User: A tyrosine sits between a methionine and a glycine in a loop of my target, a thioredoxin-dependent peroxiredoxin. How does the starting minibinder meet it?

Target: MSTFPGVGDPLPDLPLTAPDGSVVKPSDFAGRKLVVFFYPKDDTPGCTTENKDFSALAEEFAAAGTALLGVSKDPPKKHEKFIAKHGLAAPLASDAEEGGLSDALGIWTEKSMYGRTYMGMERTTYLVGADGRIAQVWNKVKVKDHAAQVLAAAQAL

Starting binder: DDSRLDDLDSDDFVDDLQDFLEDMQQLADSSNPEGFGEDEQRFFRILQEELGRHEETDKDEEDRRRFVRRILRRHKGRIDRFFDRFARR

The predicted pose of the binder on its target:
């Protein structure tokens, strides 16, 4: 199949970098449900709102047996500052290397505005079952009400 | 009246514009010295802050669109110059 992973497929087990420089992989969450939300850039209003929305529901996600992981191409030290600045409860990880998880998922991709194209992160969220398989995908996410919608899906999974 | 503002009529316009500005800040941080100056970065940051300020009320989407369109027109030259550099890669 020449398409990117979707519902029913395993989330690719590619390494990400935690703020302290350690490696994080999707397989580290085996046995738990996992929400991975990909966003364009730390410390911008939309991405800050999204991260705060997920952090505000962190206890509810934990009660649903669901881990959270936010991912952007920002370097790990920028994530460290972003977490500290806003008191974020959701863990973050960096996908800065070429050929990483966002490339494999097809969400580091060509975007368009003003009739021009550029490479960017498509705001996308994956709900992954305890078996490591993608249960639901939200692509081209609009931030308003998103974290609550994802929580409802995690609770129902 | 500007064709470059066609996306302003989208139902999802505010969110799409916010994502676009975040993408532009990412591109600015990756160091295109010919395409990005401190003034352009400040402009994008100010616009993103204005969009964020309106998110909680969300009642005045037409007012928000009108505000955003006014800001984009004021800074059209900077926006066009930025995209022209990317279009020539």
């Amino acid at each position: 199949m020449s398409t990117f992973p979707g519902v029913g497929d395993p989330l690719p087990d590619l390494p990400l970098t935690a703020p302290d420089g350690s490696v994080v992989k999707p397989s580290d969450f085996a046995g738990r449900k996992l929400v991975v939300f990909f966003y364009p850039k730390d410390d911008t209003p939309g991405c800050t709102t999204e991260n705060k929305d997920f952090s505000a529901l962190a206890e509810e996600f934990a009660a649903a047996g669901t881990a959270l992981l936010g991912v952007s191409k920002d370097p790990p030290k920028k994530h460290e500052k972003f977490i500290a600045k806003h008191g974020l409860a959701a863990p973050l990880a960096s996908d800065a290397e070429e050929g990483g998880l966002s490339d494999a998922l097809g969400i580091w991709t060509e975007k368009s505005m003003y009739g021009r194209t550029y490479m960017g992160m498509e705001r996308t969220t994956y709900l992954v079952g305890a078996d490591g398989r993608i249960a639901q995908v939200w692509n081209k996410v609009k931030v308003k009400d998103h974290a609550a919608q994802v929580l409802a899906a995690a609770q129902a999974l | 009246d500007d064709s470059r503002l066609d996306d302003l009529d989208s139902d999802d316009f505010v969110d799409d514009l916010q994502d676009f500005l975040e993408d532009m800040q990412q591109l600015a941080d990756s160091s295109n010295p010919e395409g990005f100056g401190e003034d352009e970065q400040r402009f994008f940051r100010i616009l993103q802050e204005e969009l964020g300020r309106h998110e909680e009320t969300d009642k005045d989407e037409e007012d928000r669109r009108r505000f955003v369109r006014r800001i984009l027109r004021r800074h059209k030259g900077r926006i066009d110059r930025f995209f022209d550099r990317f279009a020539r890669r």

Model: That is the target's Y114, touched by the binder's R4, L5, F20, I79 and F83. The binder's second helix runs across the site, pairing acidic side chains with the target's K41, K111, R123 and K142. All structures and outcomes here are computed, and none is measured.

User: What does E22A/E49D do? The binder's E22 hydrogen-bonds to the target's T44 and the backbone of G46 and C47, and forms a salt bridge with R123. Binder E49 just grazes target P45.

Model: The modelled interaction gets stronger, and both edits are kept. A22 rests against the target's P40 and T44, while D49 makes no lasting contact. A small nonpolar group may fit here without the cost of stripping water from a carboxylate, though either edit could be responsible.

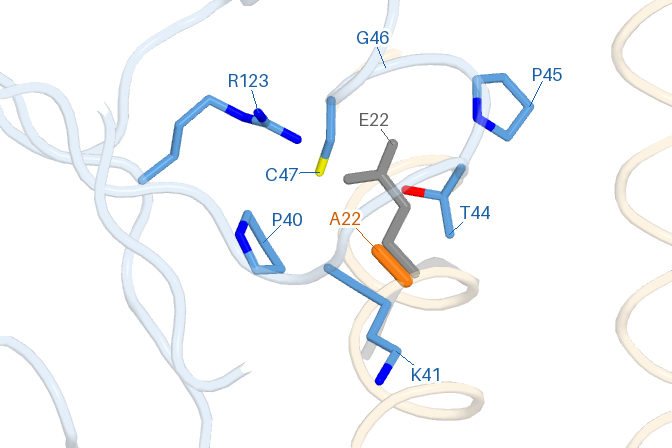
E22A near the target's P40, T44 and R123, with the old side chain gray, the new one orange and target residues blue. Dashes in these pictures mark polar contacts in a single prediction; the text goes by what most predictions agree on, which may be fewer bonds.

User: And F20L? The binder's F20 now touches only the target's M113.

Model: Predicted binding is about the same, so F20 stays. Leucine also reaches M113, suggesting that this contact needs no aromatic ring.

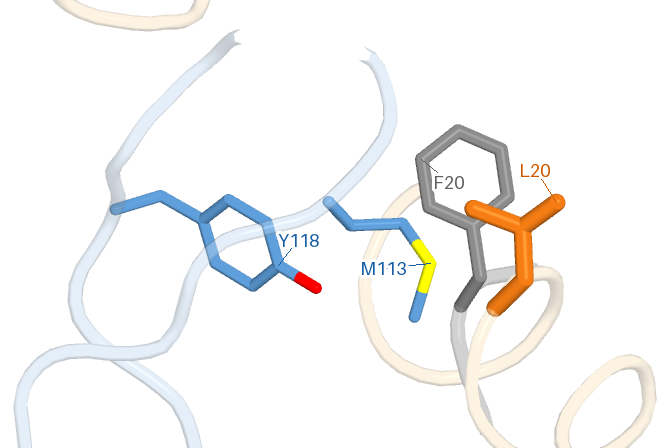
F20L with the target's M113 and Y118.

User: The binder's A22 meets the target's P40 and T44, and its Q48 meets T44 and P45. What about A22D/Q48Y?

Model: The pair is expected to hurt and is dropped. The binder's placement becomes too uncertain to read new contacts. Returning an acid to position 22 may be costly, or tyrosine may crowd the site.

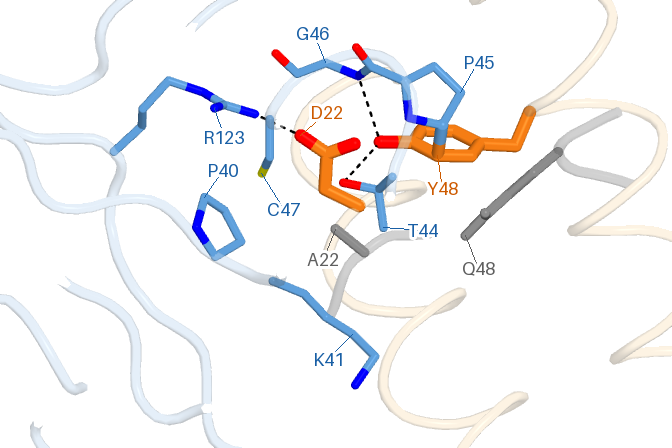
A22D/Q48Y with the target's P40, T44, P45 and R123.

User: Suppose binder Q48, beside target T44 and P45, changes alone, as Q48T.

Model: The prediction hardly moves, and Q48 remains. The shorter threonine has no consistent target contact, so the glutamine probably contributes little.

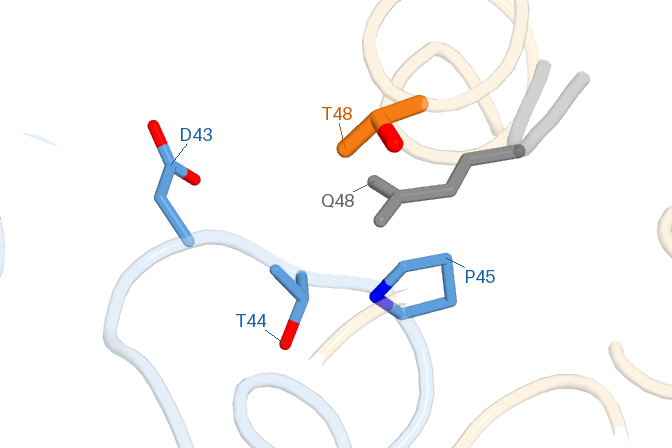
Q48T with the target's D43, T44 and P45.

User: How does F20Y/F83Q fare? Binder F20 touches target M113, and binder F83 touches target R116 and Y118.

Model: It is predicted to bind about equally well and is not adopted. Y20 spans the target's M113, Y114 and Y118, while Q83 lies against Y114. Broader packing at 20 might offset the ring lost at 83, or neither edit may matter much.

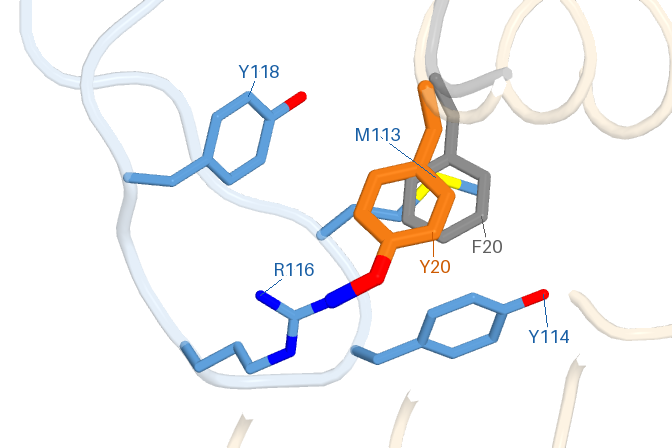
F20Y with the target's M113, Y114 and Y118.

User: What happens with R4T/D23G? The binder's R4 touches the target's Y114, near the like-charged R116. Binder D23 forms a salt bridge with target K111 and a hydrogen bond with Y118.

Model: The modelled interaction gets weaker, so neither edit is kept. No reliable binding arrangement emerges. Glycine removes the carboxylate and tends to loosen helices, a plausible cause, although R4T may share the blame.

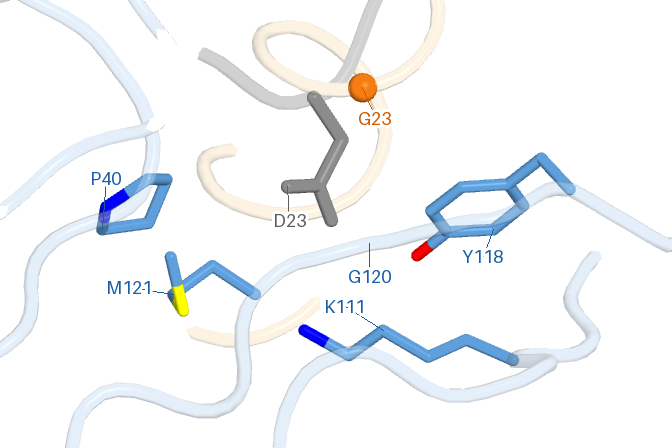
D23G with the target's K111, Y118 and M121.

User: The binder's D80 has a salt bridge to the target's R116. What does D80I do?

Model: It is expected to help and joins the best design so far. I80 has no persistent target contact, but the binder's F86 now leans on the target's R116 and hydrogen-bonds to it through the backbone. Binder L51 reaches target P45, and binder R4 no longer crowds R116's charge. The benefit seems indirect, perhaps from the fourth helix settling differently.

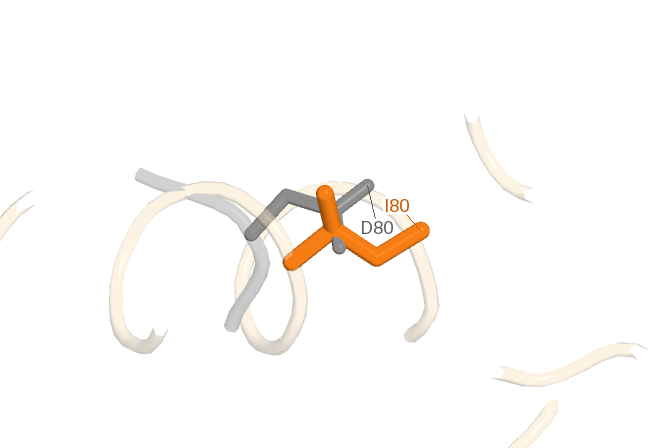
D80I, with the old binder laid onto the new pose and no target residue close enough to draw.

User: And R64A/R65M? Binder R64 brushes target T49, while binder R65 makes no regular contact.

Model: This design is predicted to bind far worse and is discarded. Neither new side chain holds the target. The binder's F86 loses its hold on the target's R116 and Y118, and binder E55 approaches the like-charged target D43. The arginines may support the acidic binder's own fold, since their direct contacts cannot explain such a large drop.

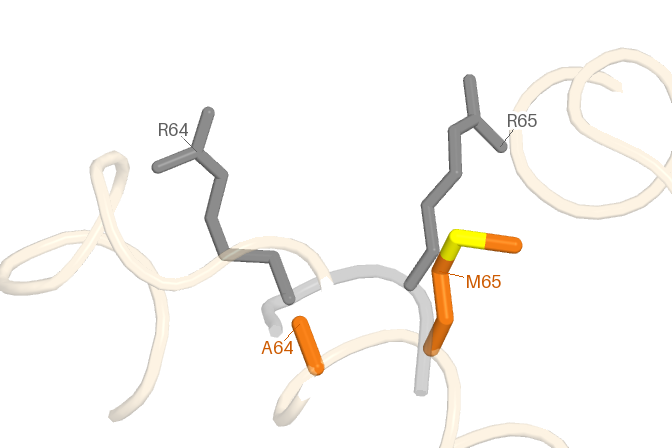
R64A/R65M, with the old binder laid onto the new pose and no target residue near enough to show.

User: What about Q25L/F83I? Binder Q25 lies along target K41, and binder F83 now sits against target Y114.

Model: Together they make the modelled interaction stronger, and both carry forward. Each keeps its partner, although the binder's Q26 loses a hydrogen bond to K41. Leucine may suit the hydrocarbon stretch of that lysine, and isoleucine offers the tyrosine a compact nonpolar surface. Their shares cannot be separated.

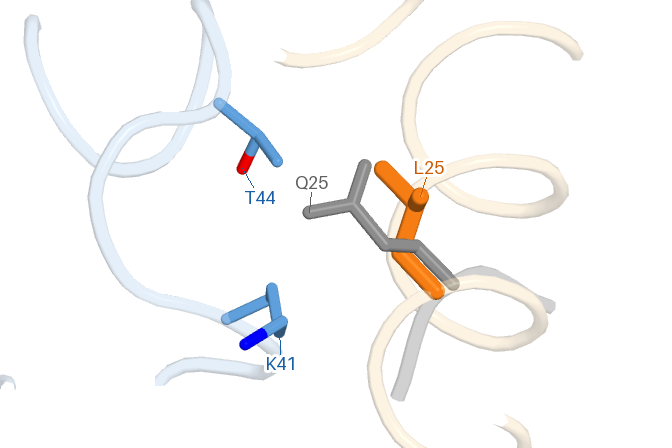
Q25L with the target's K41 and T44.

User: Binder R64 now touches target P45, and binder R89 touches target R116. How does R64A/R89W do?

Model: It is expected to hurt, so both arginines stay. A64 still meets P45, but W89 makes no stable contact. The binder shifts, parting its F20 from the target's Y114, its L27 from Y118 and its E34 from R116. Both designs with A64 lose ground, which casts suspicion on alanine without isolating it.

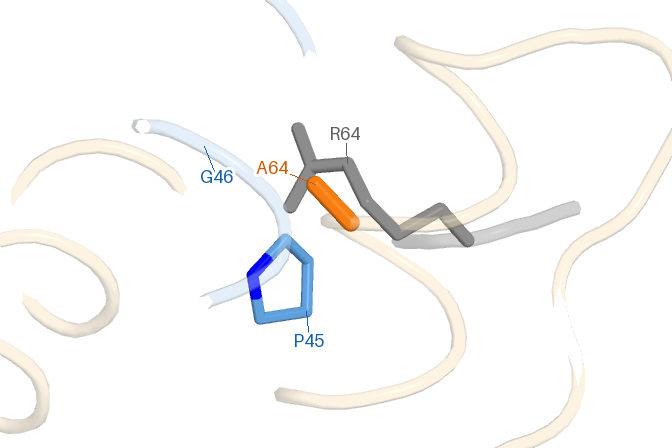
R64A with the target's P45 and G46, the old binder laid onto the new pose.

User: What of F20H, now that the binder's F20 spans the target's M113, Y114 and Y118?

Model: Predicted binding is worse, and phenylalanine stays. H20 touches M113 and hydrogen-bonds to Y118, but loses Y114 as the binder moves. A smaller, polar ring probably covers this hydrophobic patch less well.

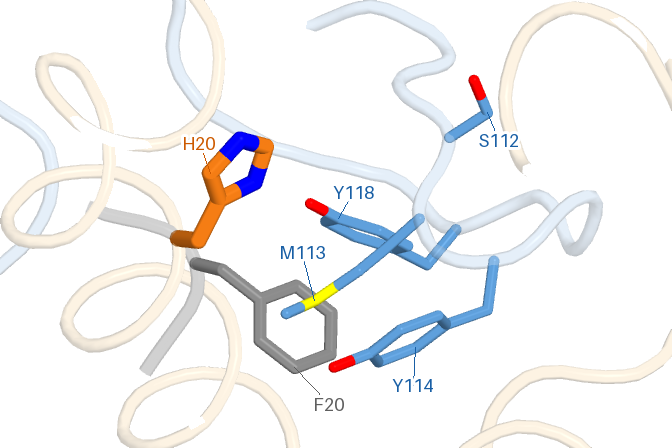
F20H with the target's M113, Y114 and Y118.

User: And E34L/R64E? Binder E34 forms a salt bridge with target R116, and binder R64 rests on target P45.

Model: The modelled interaction is essentially unchanged, so the pair is left out. L34 only skims the target's R116 and Y118, while E64 hydrogen-bonds to its T49. Apparently neither that salt bridge nor a positive charge at 64 is indispensable, though the edits could offset each other.

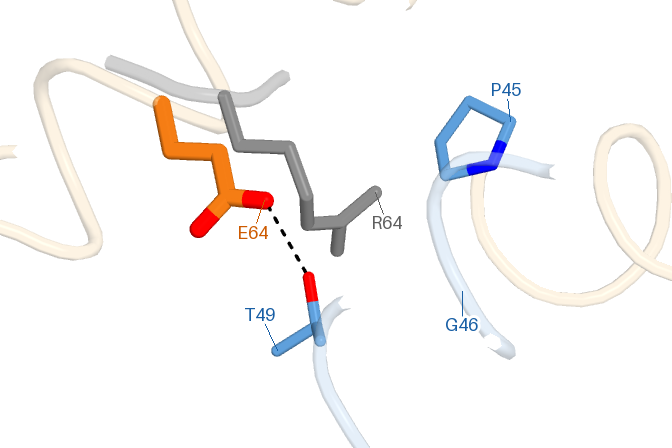
R64E with the target's P45, G46 and T49.

User: What does F20L/A87L give? Binder F20 covers target M113, Y114 and Y118, and binder A87 lightly touches target Y114 and R116.

Model: The modelled interaction gets much weaker, and both edits are dropped. The binder takes a different pose, with L20 meeting only the target's Y118 and L87 against its R116. F20L alone was neutral earlier, so either the bulk at 87 is disruptive or the ring matters more now that it covers a wider patch.

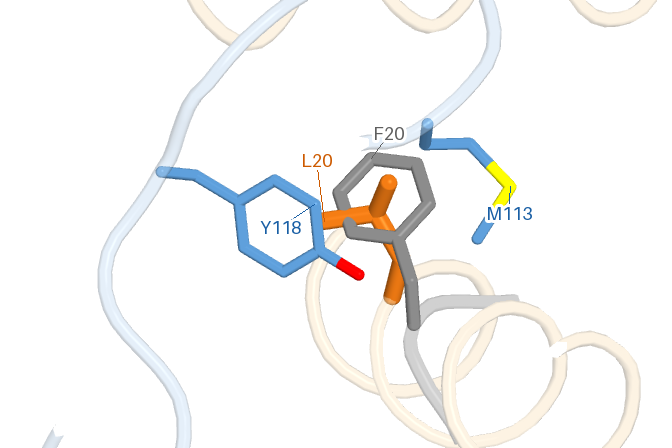
F20L with the target's M113 and Y118, the old binder laid onto the new pose.

User: How about L17M/D29E? Binder L17 just reaches target Y114, and binder D29 has a salt bridge with target K41.

Model: This pair is predicted to bind better and becomes the best design so far. M17 settles against Y114, and E29 bridges the target's K41 and K78, despite lying near its acidic D74. Binder D23 also trades its hydrogen bond with target Y118 for one with the backbone of M121. Extra reach plausibly helps at both edited positions, but neither is tested alone.

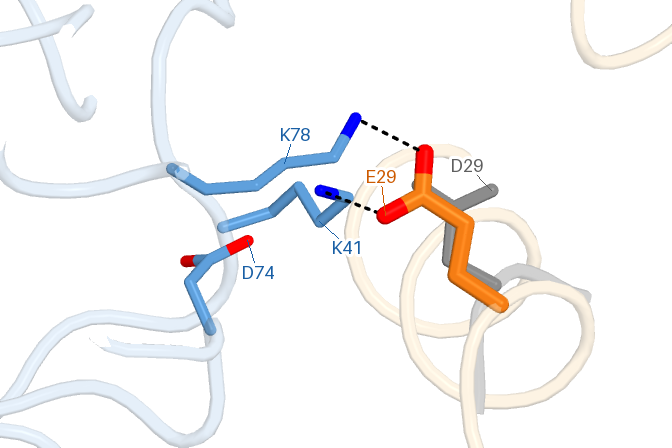
D29E with the target's K41, D74 and K78.

User: Binder Q18 touches target P45 and hydrogen-bonds to the backbone of G46, while binder E55 grazes target K52. What does Q18D/E55L do?

Model: It is expected to hurt and is set aside. D18 keeps the glutamine's contacts, and L55 meets the target's D43 and T48, but the binder's M17 and F20 both leave target Y114. That loss, or a leucine covering a charged aspartate, may explain the result.

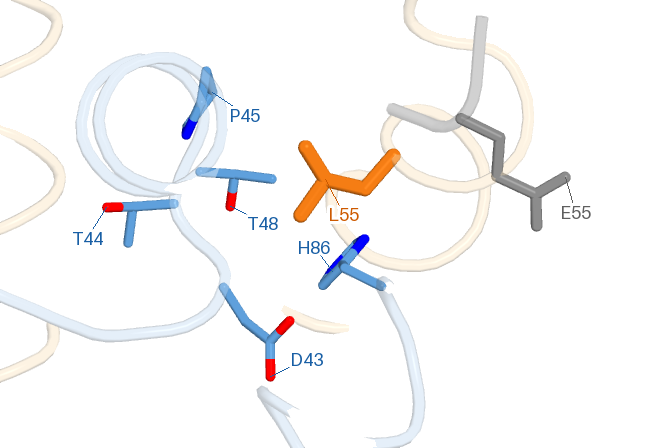
E55L with the target's D43, P45 and T48.

User: And L72T? The binder's L72 has no sustained contact with the target.

Model: Predicted binding is far worse, so leucine stays. T72 makes no lasting contact either, yet the binder shifts, separating its Q18 from the target's G46, its F20 from Y114 and its M24 from Y118. L72 probably helps hold the helices together, a job less suited to small, polar threonine.

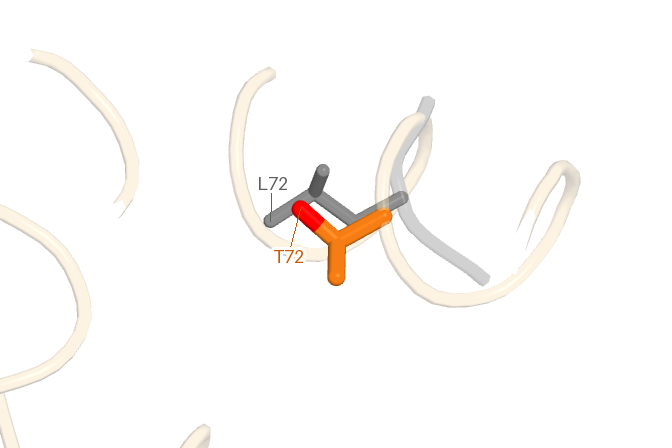
L72T, with the old binder laid onto the new pose and no target residue within drawing range.

User: Which design is best overall, and what does this target want?

Model: The best carries L17M/E22A/Q25L/D29E/E49D/D80I/F83I. It is predicted to bind far better than the start, with a confidently modelled interface.

Final binder: DDSRLDDLDSDDFVDDMQDFLADMLQLAESSNPEGFGEDEQRFFRILQDELGRHEETDKDEEDRRRFVRRILRRHKGRIIRFIDRFARR

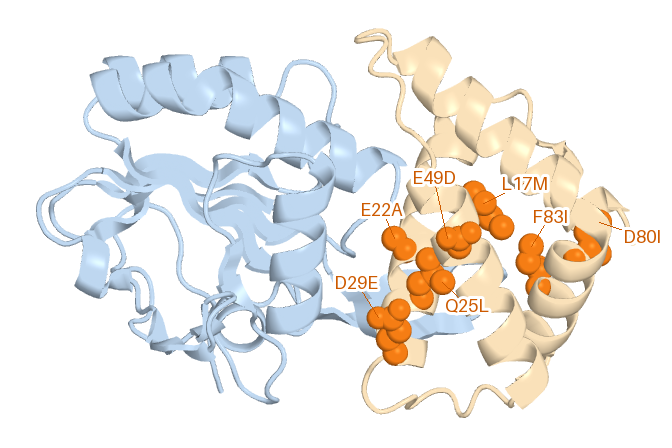
The final complex, with the target pale blue, the binder pale orange and side chains that differ from the start as orange spheres.

The predictions favor hydrophobic cover for the target's M113, Y114 and Y118, centered on the binder's F20 and supported by its M17, M24, L27, I83 and F86. They favor acids facing the target's positive charges: binder D16 with K142, D19 with R123, D23 with K111, and E29 with K41 and K78. Binder A22 offers a small side chain beside target T44, and binder L25 a nonpolar one along K41, though both come from paired edits. Binder Q18 and L51 help surround target P45.

Away from direct contact, the predictions favor hydrophobic residues at binder positions 72 and 80. They argue against threonine at 72 and histidine at 20 and, less certainly, against an acid at 22, glycine at 23, alanine at 64 and added bulk at 87. A salt bridge alone is no reason to keep a residue, since the modelled interaction gets stronger in the steps that remove those at binder positions 22 and 80.